The target was a bacterial cytidine deaminase.

Target sequence: MKFKIETLTTLAIGAREKAYAPYSHHPVGAAIVSDSGNVYTGCNVENAAYPLGTCAERNAVAGMIGSDGLQRITTVIIAGPGKHACPPCGGCRQVLREFATDDTQIICCDMNGDITLKTTLGELLPHSFGPDNLEKEIIGTTDGA

Starting binder: GREEEMRRAFERVRRAAEALGMSENDALVLAEAIGARYDREFAAFLRREYPNASNTINLAKYSDEQLARFKERAREELARLR

Backbone model:
């Protein structure tokens, strides 16, 4: 278990090194683990029109869906550039919520890969709006398994 | 030159992964990520050399020992490149 988390932080850091962050100088990498055990990575991609930037977590989710279709996220690792935790922003919490559960592990590591925050999506986004609130069955998350 | 040294280094990493029961694609994914942190030129070399490799790995296939041994060996090879 220890080395699998260390491997996940390594993958998230590797993704961070590919980030396009010329405006903030704040590169972020993410690694998400699906319920199939596959790991997908993403990095933030900024834009001169700031509202069009995309976060690492969102890009990792897009990669997951684009590669293997609908799946449920069980773990998210986020690697920021400094010594402080880089938790997902509010928008990215909602992106993750679409494909995850309250129990989904959210782990942040620092520039060196040391864990700075370990929590759950349910703690970060309590009473969240999701597919259930639109009276849809969560068919995609169970069928993607 | 430098590229040939990097190619040989990855070949040694790939052989170590094979001995540990890891697939070549999974070794490539991990080696690139390790390189991105410790030797960005090596990571860039791997991306150029294997542009069509999968970016996914299934960690459930491997034990902690396999992952630890692979990481140790990959870091040793990167140290030789410096």
């Amino acid at each position: 278990m220890k080395f699998k988390i260390e491997t996940l932080t390594t993958l998230a850091i590797g993704a961070r090194e590919k980030a396009y962050a010329p405006y903030s100088h704040h590169p972020v990498g993410a690694a998400i683990v699906s319920d199939s055990g596959n790991v997908y990575t993403g990095c933030n991609v900024e834009n001169a029109a700031y509202p069009l930037g995309t976060c690492a977590e969102r890009n990792a989710v897009a990669g997951m869906i684009g590669s293997d279709g609908l799946q449920r996220i069980t773990t998210v690792i986020i690697a920021g550039p400094g010594k402080h935790a880089c938790p997902p922003c509010g928008g990215c919490r909602q992106v993750l919520r679409e494909f995850a559960t309250d129990d989904t592990q959210i782990i942040c590591c620092d520039m060196n890969g040391d864990i700075t925050l370990k929590t759950t999506l349910g703690e970060l986004l309590p009473h969240s709006f999701g597919p259930d609130n639109l009276e849809k069955e969560i068919i995609g998350t169970t069928d993607g398994a | 030159g430098r590229e040939e040294e990097m190619r040989r280094a990855f070949e040694r990493v790939r052989r170590a992964a094979e001995a540990l029961g890891m697939s070549e694609n999974d070794a490539l994914v991990l080696a690139e990520a390790i390189g991105a942190r410790y030797d960005r030129e090596f990571a860039a070399f791997l991306r150029r050399e294997y542009p069509n490799a999968s970016n996914t790995i299934n960690l459930a296939k491997y034990s902690d020992e396999q992952l630890a041994r692979f990481k140790e060996r990959a870091r040793e090879e990167l140290a030789r490149l410096r």

All structures and binding effects described here were computed rather than measured, so however plausible, they remain predictions.

## Trial 1: I57V and K71A

Binder loop residue I57 lay against target V39 and shared a backbone hydrogen bond with it, while K71, in binder helix 4, formed a salt bridge with target E6. The pair of substitutions was predicted to be advantageous and gave the new working design. Valine kept the V39 contacts and also met target L11, A71 made no lasting contact, and binder R37 gained a hydrogen bond to target T10. A better nonpolar fit may have helped, but neither substitution was tested alone.

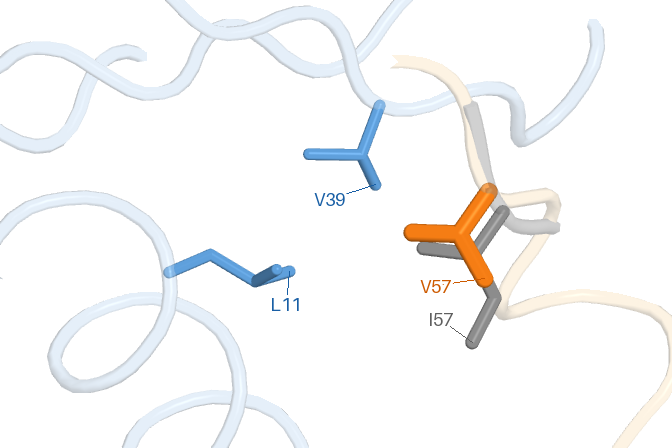
I57V beside target L11 and V39, with the old side chain gray, the new one orange and target residues blue. Each close-up shows one of several predicted models, with close polar atoms joined by dashes; a bond that most other predictions lack is treated as absent in the text.

## Trial 2: V57Q

Binder V57 touched target L11 and V39 and paired with the V39 backbone. Glutamine was predicted to be severely damaging. The binder could no longer be placed reliably on the target, possibly because a longer, polar side chain suited these nonpolar neighbours poorly.

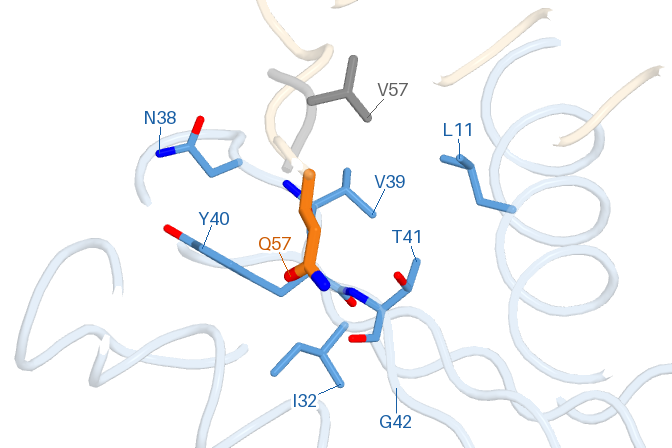
V57Q overlaid on the earlier pose, near target L11, V39 and Y40.

## Trial 3: L59P

In the same binder loop, L59 rested on target T7, L8 and V39 and made a backbone hydrogen bond with target G37. The prediction for proline was damaging. It touched target F3, T7 and V39, but the G37 bond was gone. Proline lacks a backbone NH and restricts the chain's shape, which probably disturbed the pairing.

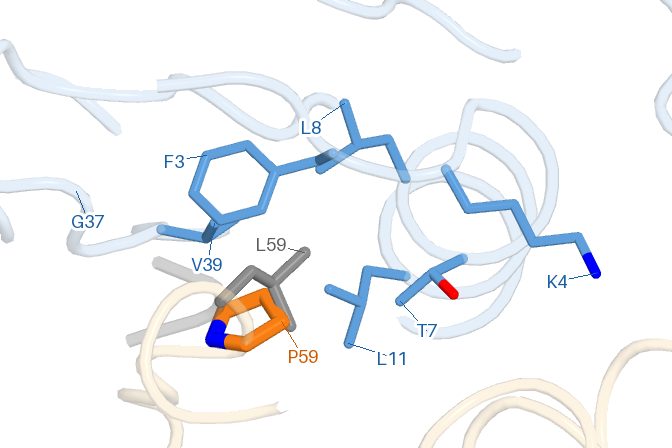
L59P with target F3, T7, L8, G37 and V39.

## Trial 4: L59Y

Tyrosine replaced the same binder leucine, which sat between the target helix bearing T7 and L8 and the strand bearing V39. This was predicted to be highly damaging, and no dependable binding arrangement emerged. The ring may have been too large for the space.

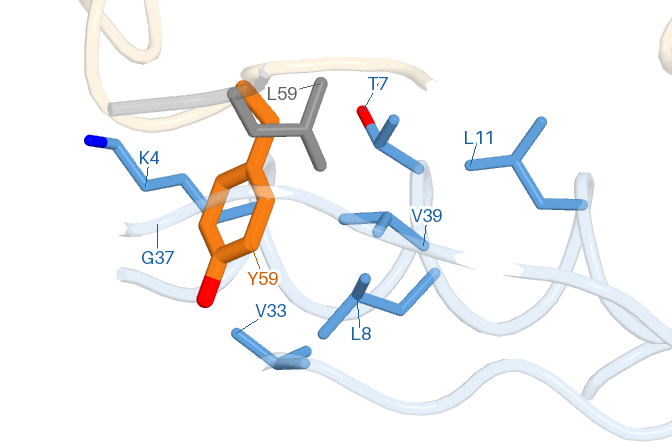
L59Y among target T7, L8, L11, V33 and V39.

## Trial 5: A71R

Binder A71 had no persistent contact with the target. Arginine there was predicted to be damaging. It formed a salt bridge with target E6 and a hydrogen bond to target T7, but binder L67 and A68 lost their packing against target K4 and F3, respectively. The polar gains apparently did not repay the looser fit of helix 4.

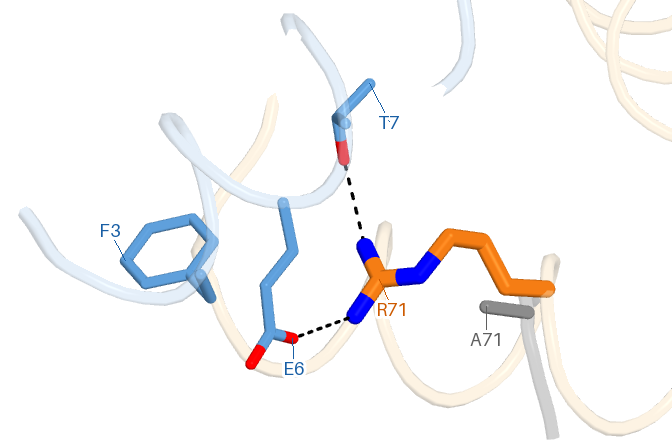
A71R beside target F3, E6 and T7.

## Trial 6: V57N

Asparagine took the place of binder V57, the valine lying against target L11 and V39. The predicted effect was severely damaging, with no trustworthy placement of the binder. Since asparagine is shorter than glutamine, polarity seemed a likelier explanation than length for both results.

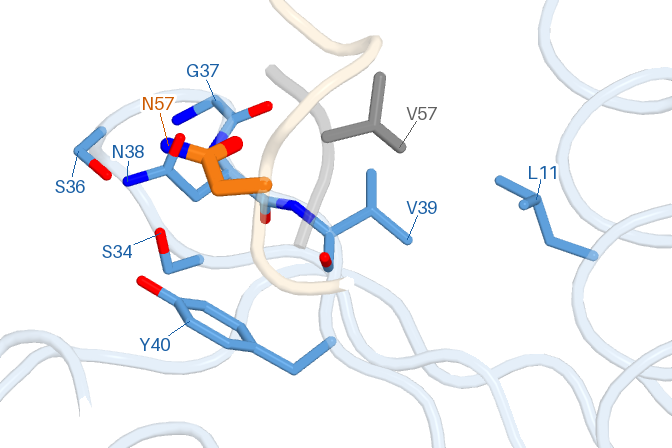
V57N overlaid on the earlier pose, near target L11, N38 and V39.

## Trial 7: L59I and A71W

Binder L59 contacted target T7, L8, G37 and V39, whereas A71 had no steady partner. Together the substitutions were predicted to be advantageous, and both entered the working design. I59 kept the G37 backbone bond and exchanged target L8 for K4. W71 lay across target F3, E6 and T10 and hydrogen-bonded to T7, while binder D64 gained contacts with the target's N-terminus. The broad indole plausibly covered surface that alanine could not reach, though its contribution was not separated from isoleucine's.

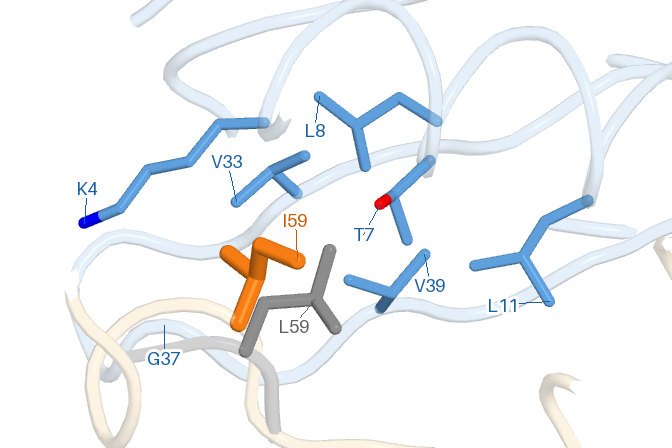
L59I with target K4, T7, L8, G37 and V39.

## Trial 8: E32W and A68W

E32, in binder helix 2, only grazed target K18, and A68, in helix 4, touched target F3. Tryptophan at both positions was predicted to be damaging. W32 settled against K18 and W68 against F3, so the added bulk reached no new partners. The contacts did not clearly explain the decline.

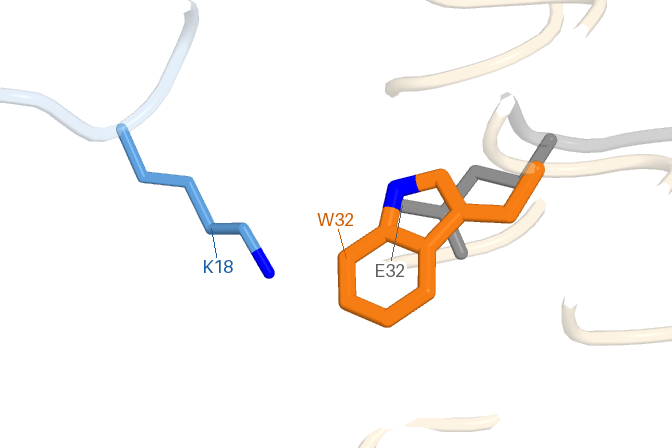
E32W next to target K18.

## Trial 9: I34R

I34, in binder helix 2, made only marginal contact with target T10. Arginine was predicted to be advantageous and was carried forward. It too scarcely reached T10, but its neighbours changed partners. Binder L30 gained packing against target T7, and binder R37 left target E6 and T10 to bond with the backbone of target M111, close to the like-charged target R16. Any benefit was probably indirect.

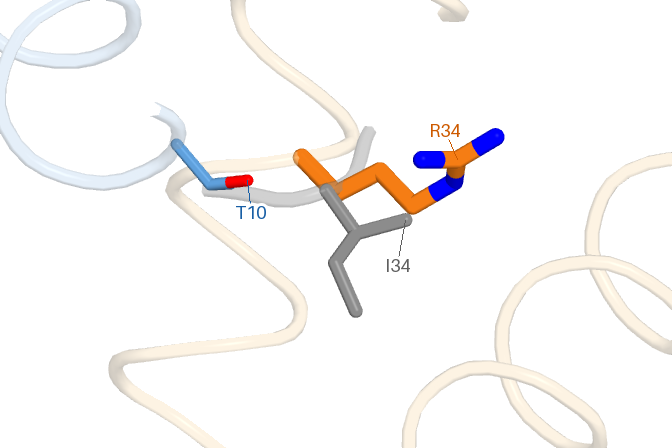
I34R next to target T10.

## Trial 10: R75Q

R75, in binder helix 4, formed a salt bridge with target E6. Glutamine was predicted to be tolerated, with essentially no change, and the working design kept arginine. Q75 hardly reached E6, but binder R34 took up a salt bridge with it, which may have compensated.

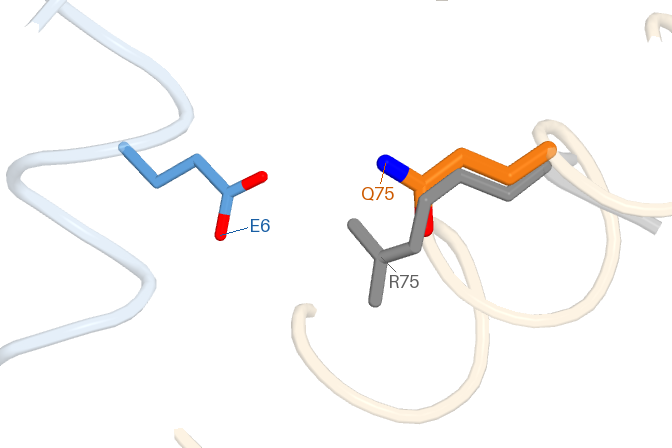
R75Q next to target E6.

## Trial 11: D64W and R75S

D64, in binder helix 4, hydrogen-bonded to the target backbone from M1 to K4, and binder R75 paired with target E6. Replacing both was predicted to be strongly damaging. W64 leaned on target M1, F3 and K4 without those hydrogen bonds, and S75 had no stable contact. Because R75Q had been tolerated, losing the aspartate was the likelier cause, although serine was not tested alone.

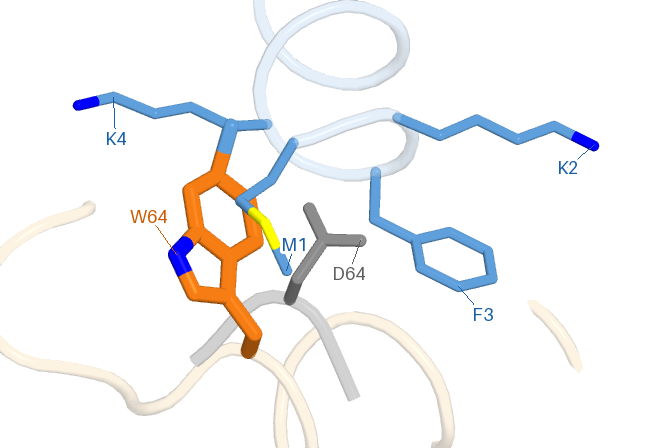
D64W with target M1, K2, F3 and K4.

## Trial 12: R37A and L67I

R37, in binder helix 2, lay against target I13 and hydrogen-bonded to target N112 and the M111 backbone. L67, in helix 4, touched target F3 and K4. In the prediction, this pair was severely damaging. A37 retained only I13 and I67 only F3, while binder L30 and A33 lost packing on the target helix. Loosening both binder helices at once may have been responsible.

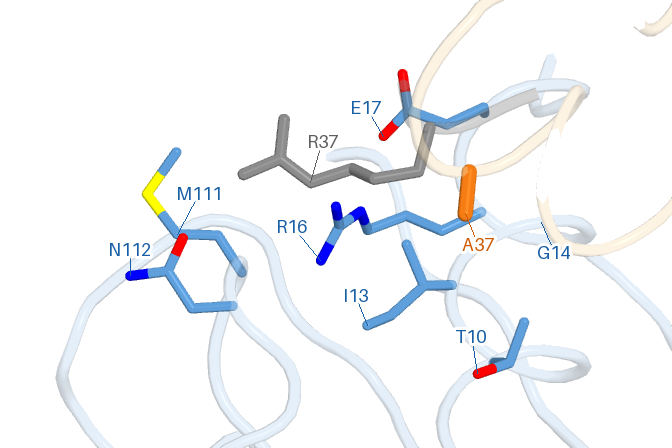
R37A among target I13, R16, M111 and N112.

## Trial 13: A33L and R40A

A33, in binder helix 2, sat against target T10 and L11, and R40, in helix 3, made a salt bridge with target E17. A highly damaging effect was predicted. L33 kept the same partners, but the E17 bridge vanished, as did binder L30's packing and a bridge between binder E32 and target K18. Leucine may have wedged the helices apart, or the lost charge pairing may have mattered more.

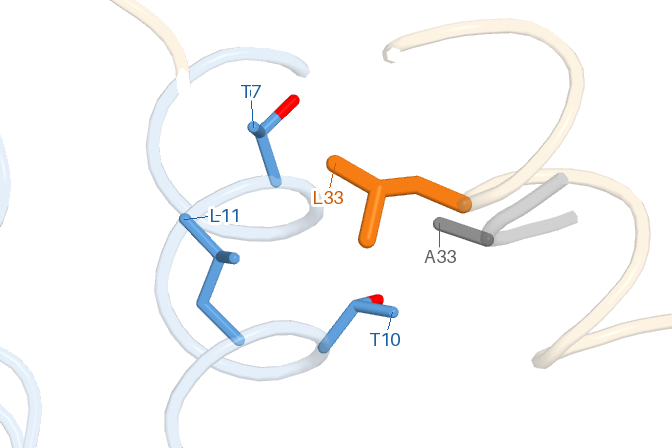
A33L near target T7, T10 and L11, with the old binder overlaid on the new pose.

## Trial 14: A36N and R37A

In binder helix 2, A36 touched target G14 and E17, and R37 reached target I13, M111 and N112. The combination was predicted to be tolerated, making little difference, and was not adopted. N36 kept only G14 and A37 only I13, while binder L30 and E32 also lost contacts. These losses did not explain the neutral result. It suggested that R37 was dispensable and that L67I had mattered in trial 12, unless N36 compensated here.

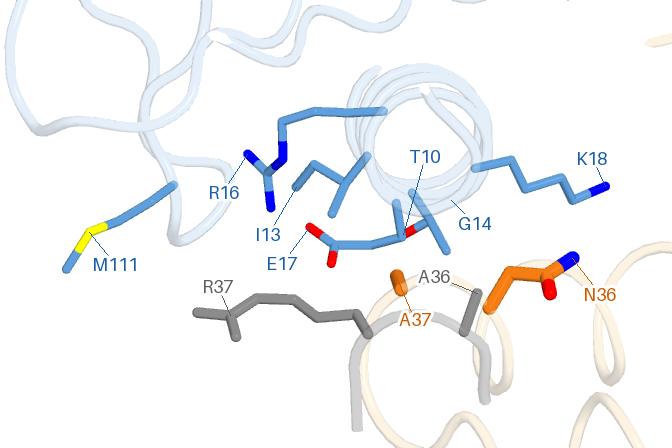
R37A and A36N with target I13, G14, E17 and M111.

## Trial 15: Y38S and D64L

Y38, in binder helix 2, just brushed target N112, while binder D64 held the target's N-terminal backbone. These substitutions were predicted to be severely damaging and left the binder's position uncertain. A leucine side chain cannot accept hydrogen bonds, so the result again pointed to D64, though losing tyrosine could also have unsettled the binder's fold.

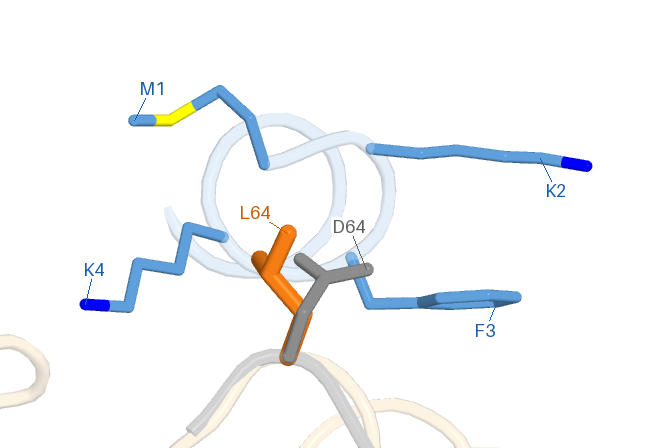
D64L overlaid on the earlier pose, beside target M1, K2, F3 and K4.

## Trial 16: T56I

Binder loop residue T56 made only glancing contact with target N38, V39 and Y40. Isoleucine was predicted to be advantageous and joined the working design. It packed against N38 and Y40, probably because it kept threonine's branched shape while offering more nonpolar surface.

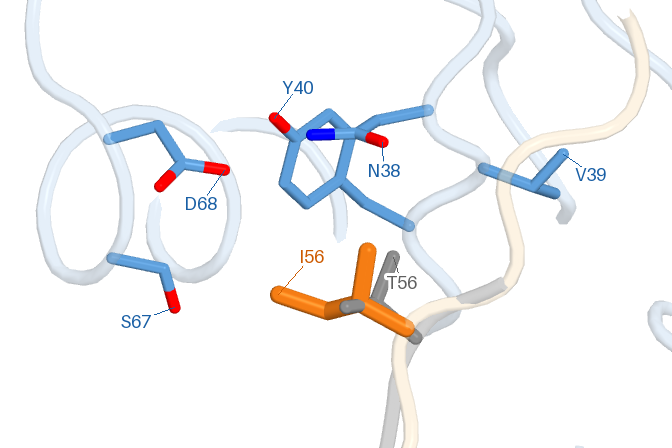
T56I with target N38, V39 and Y40.

## The final design

The best design came from trial 16 and carried I34R, T56I, I57V, L59I and K71W, the last by way of alanine. It was predicted to be a large improvement on the starting binder.

Final binder: GREEEMRRAFERVRRAAEALGMSENDALVLAEARGARYDREFAAFLRREYPNASNIVNIAKYSDEQLARFWERAREELARLR

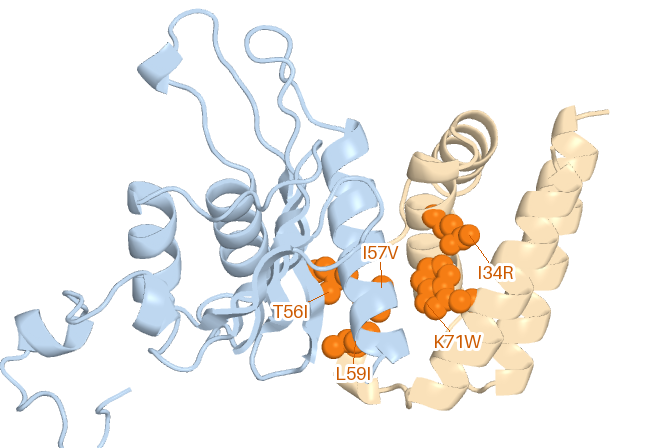
The final complex, with the target pale blue, the binder pale orange and side chains that differ from the start as orange spheres.

## What this target wanted

The predictions favored a binder loop that paired its backbone with target G37 and V39 and presented nonpolar, beta-branched side chains: isoleucine at 56, valine at 57 and isoleucine at 59. They disfavored polar amides at 57 and proline or tyrosine at 59.

In binder helix 4, they favored aspartate at 64 to bond with the target's N-terminal backbone, leucine at 67 and alanine at 68 against target F3, and tryptophan at 71 over target E6, T7 and T10. Elsewhere, the best design kept a small alanine at 33, had arginine at 34, and paired binder R40 with target E17. Apart from R34, these preferences rested on paired substitutions and were less certain.

Binder R37 and R75 appeared replaceable in some settings. The predictions argued against trading helix packing for a salt bridge at 71, and against combinations that put hydrophobic residues at 64 or added bulk at 32, 33 or 68.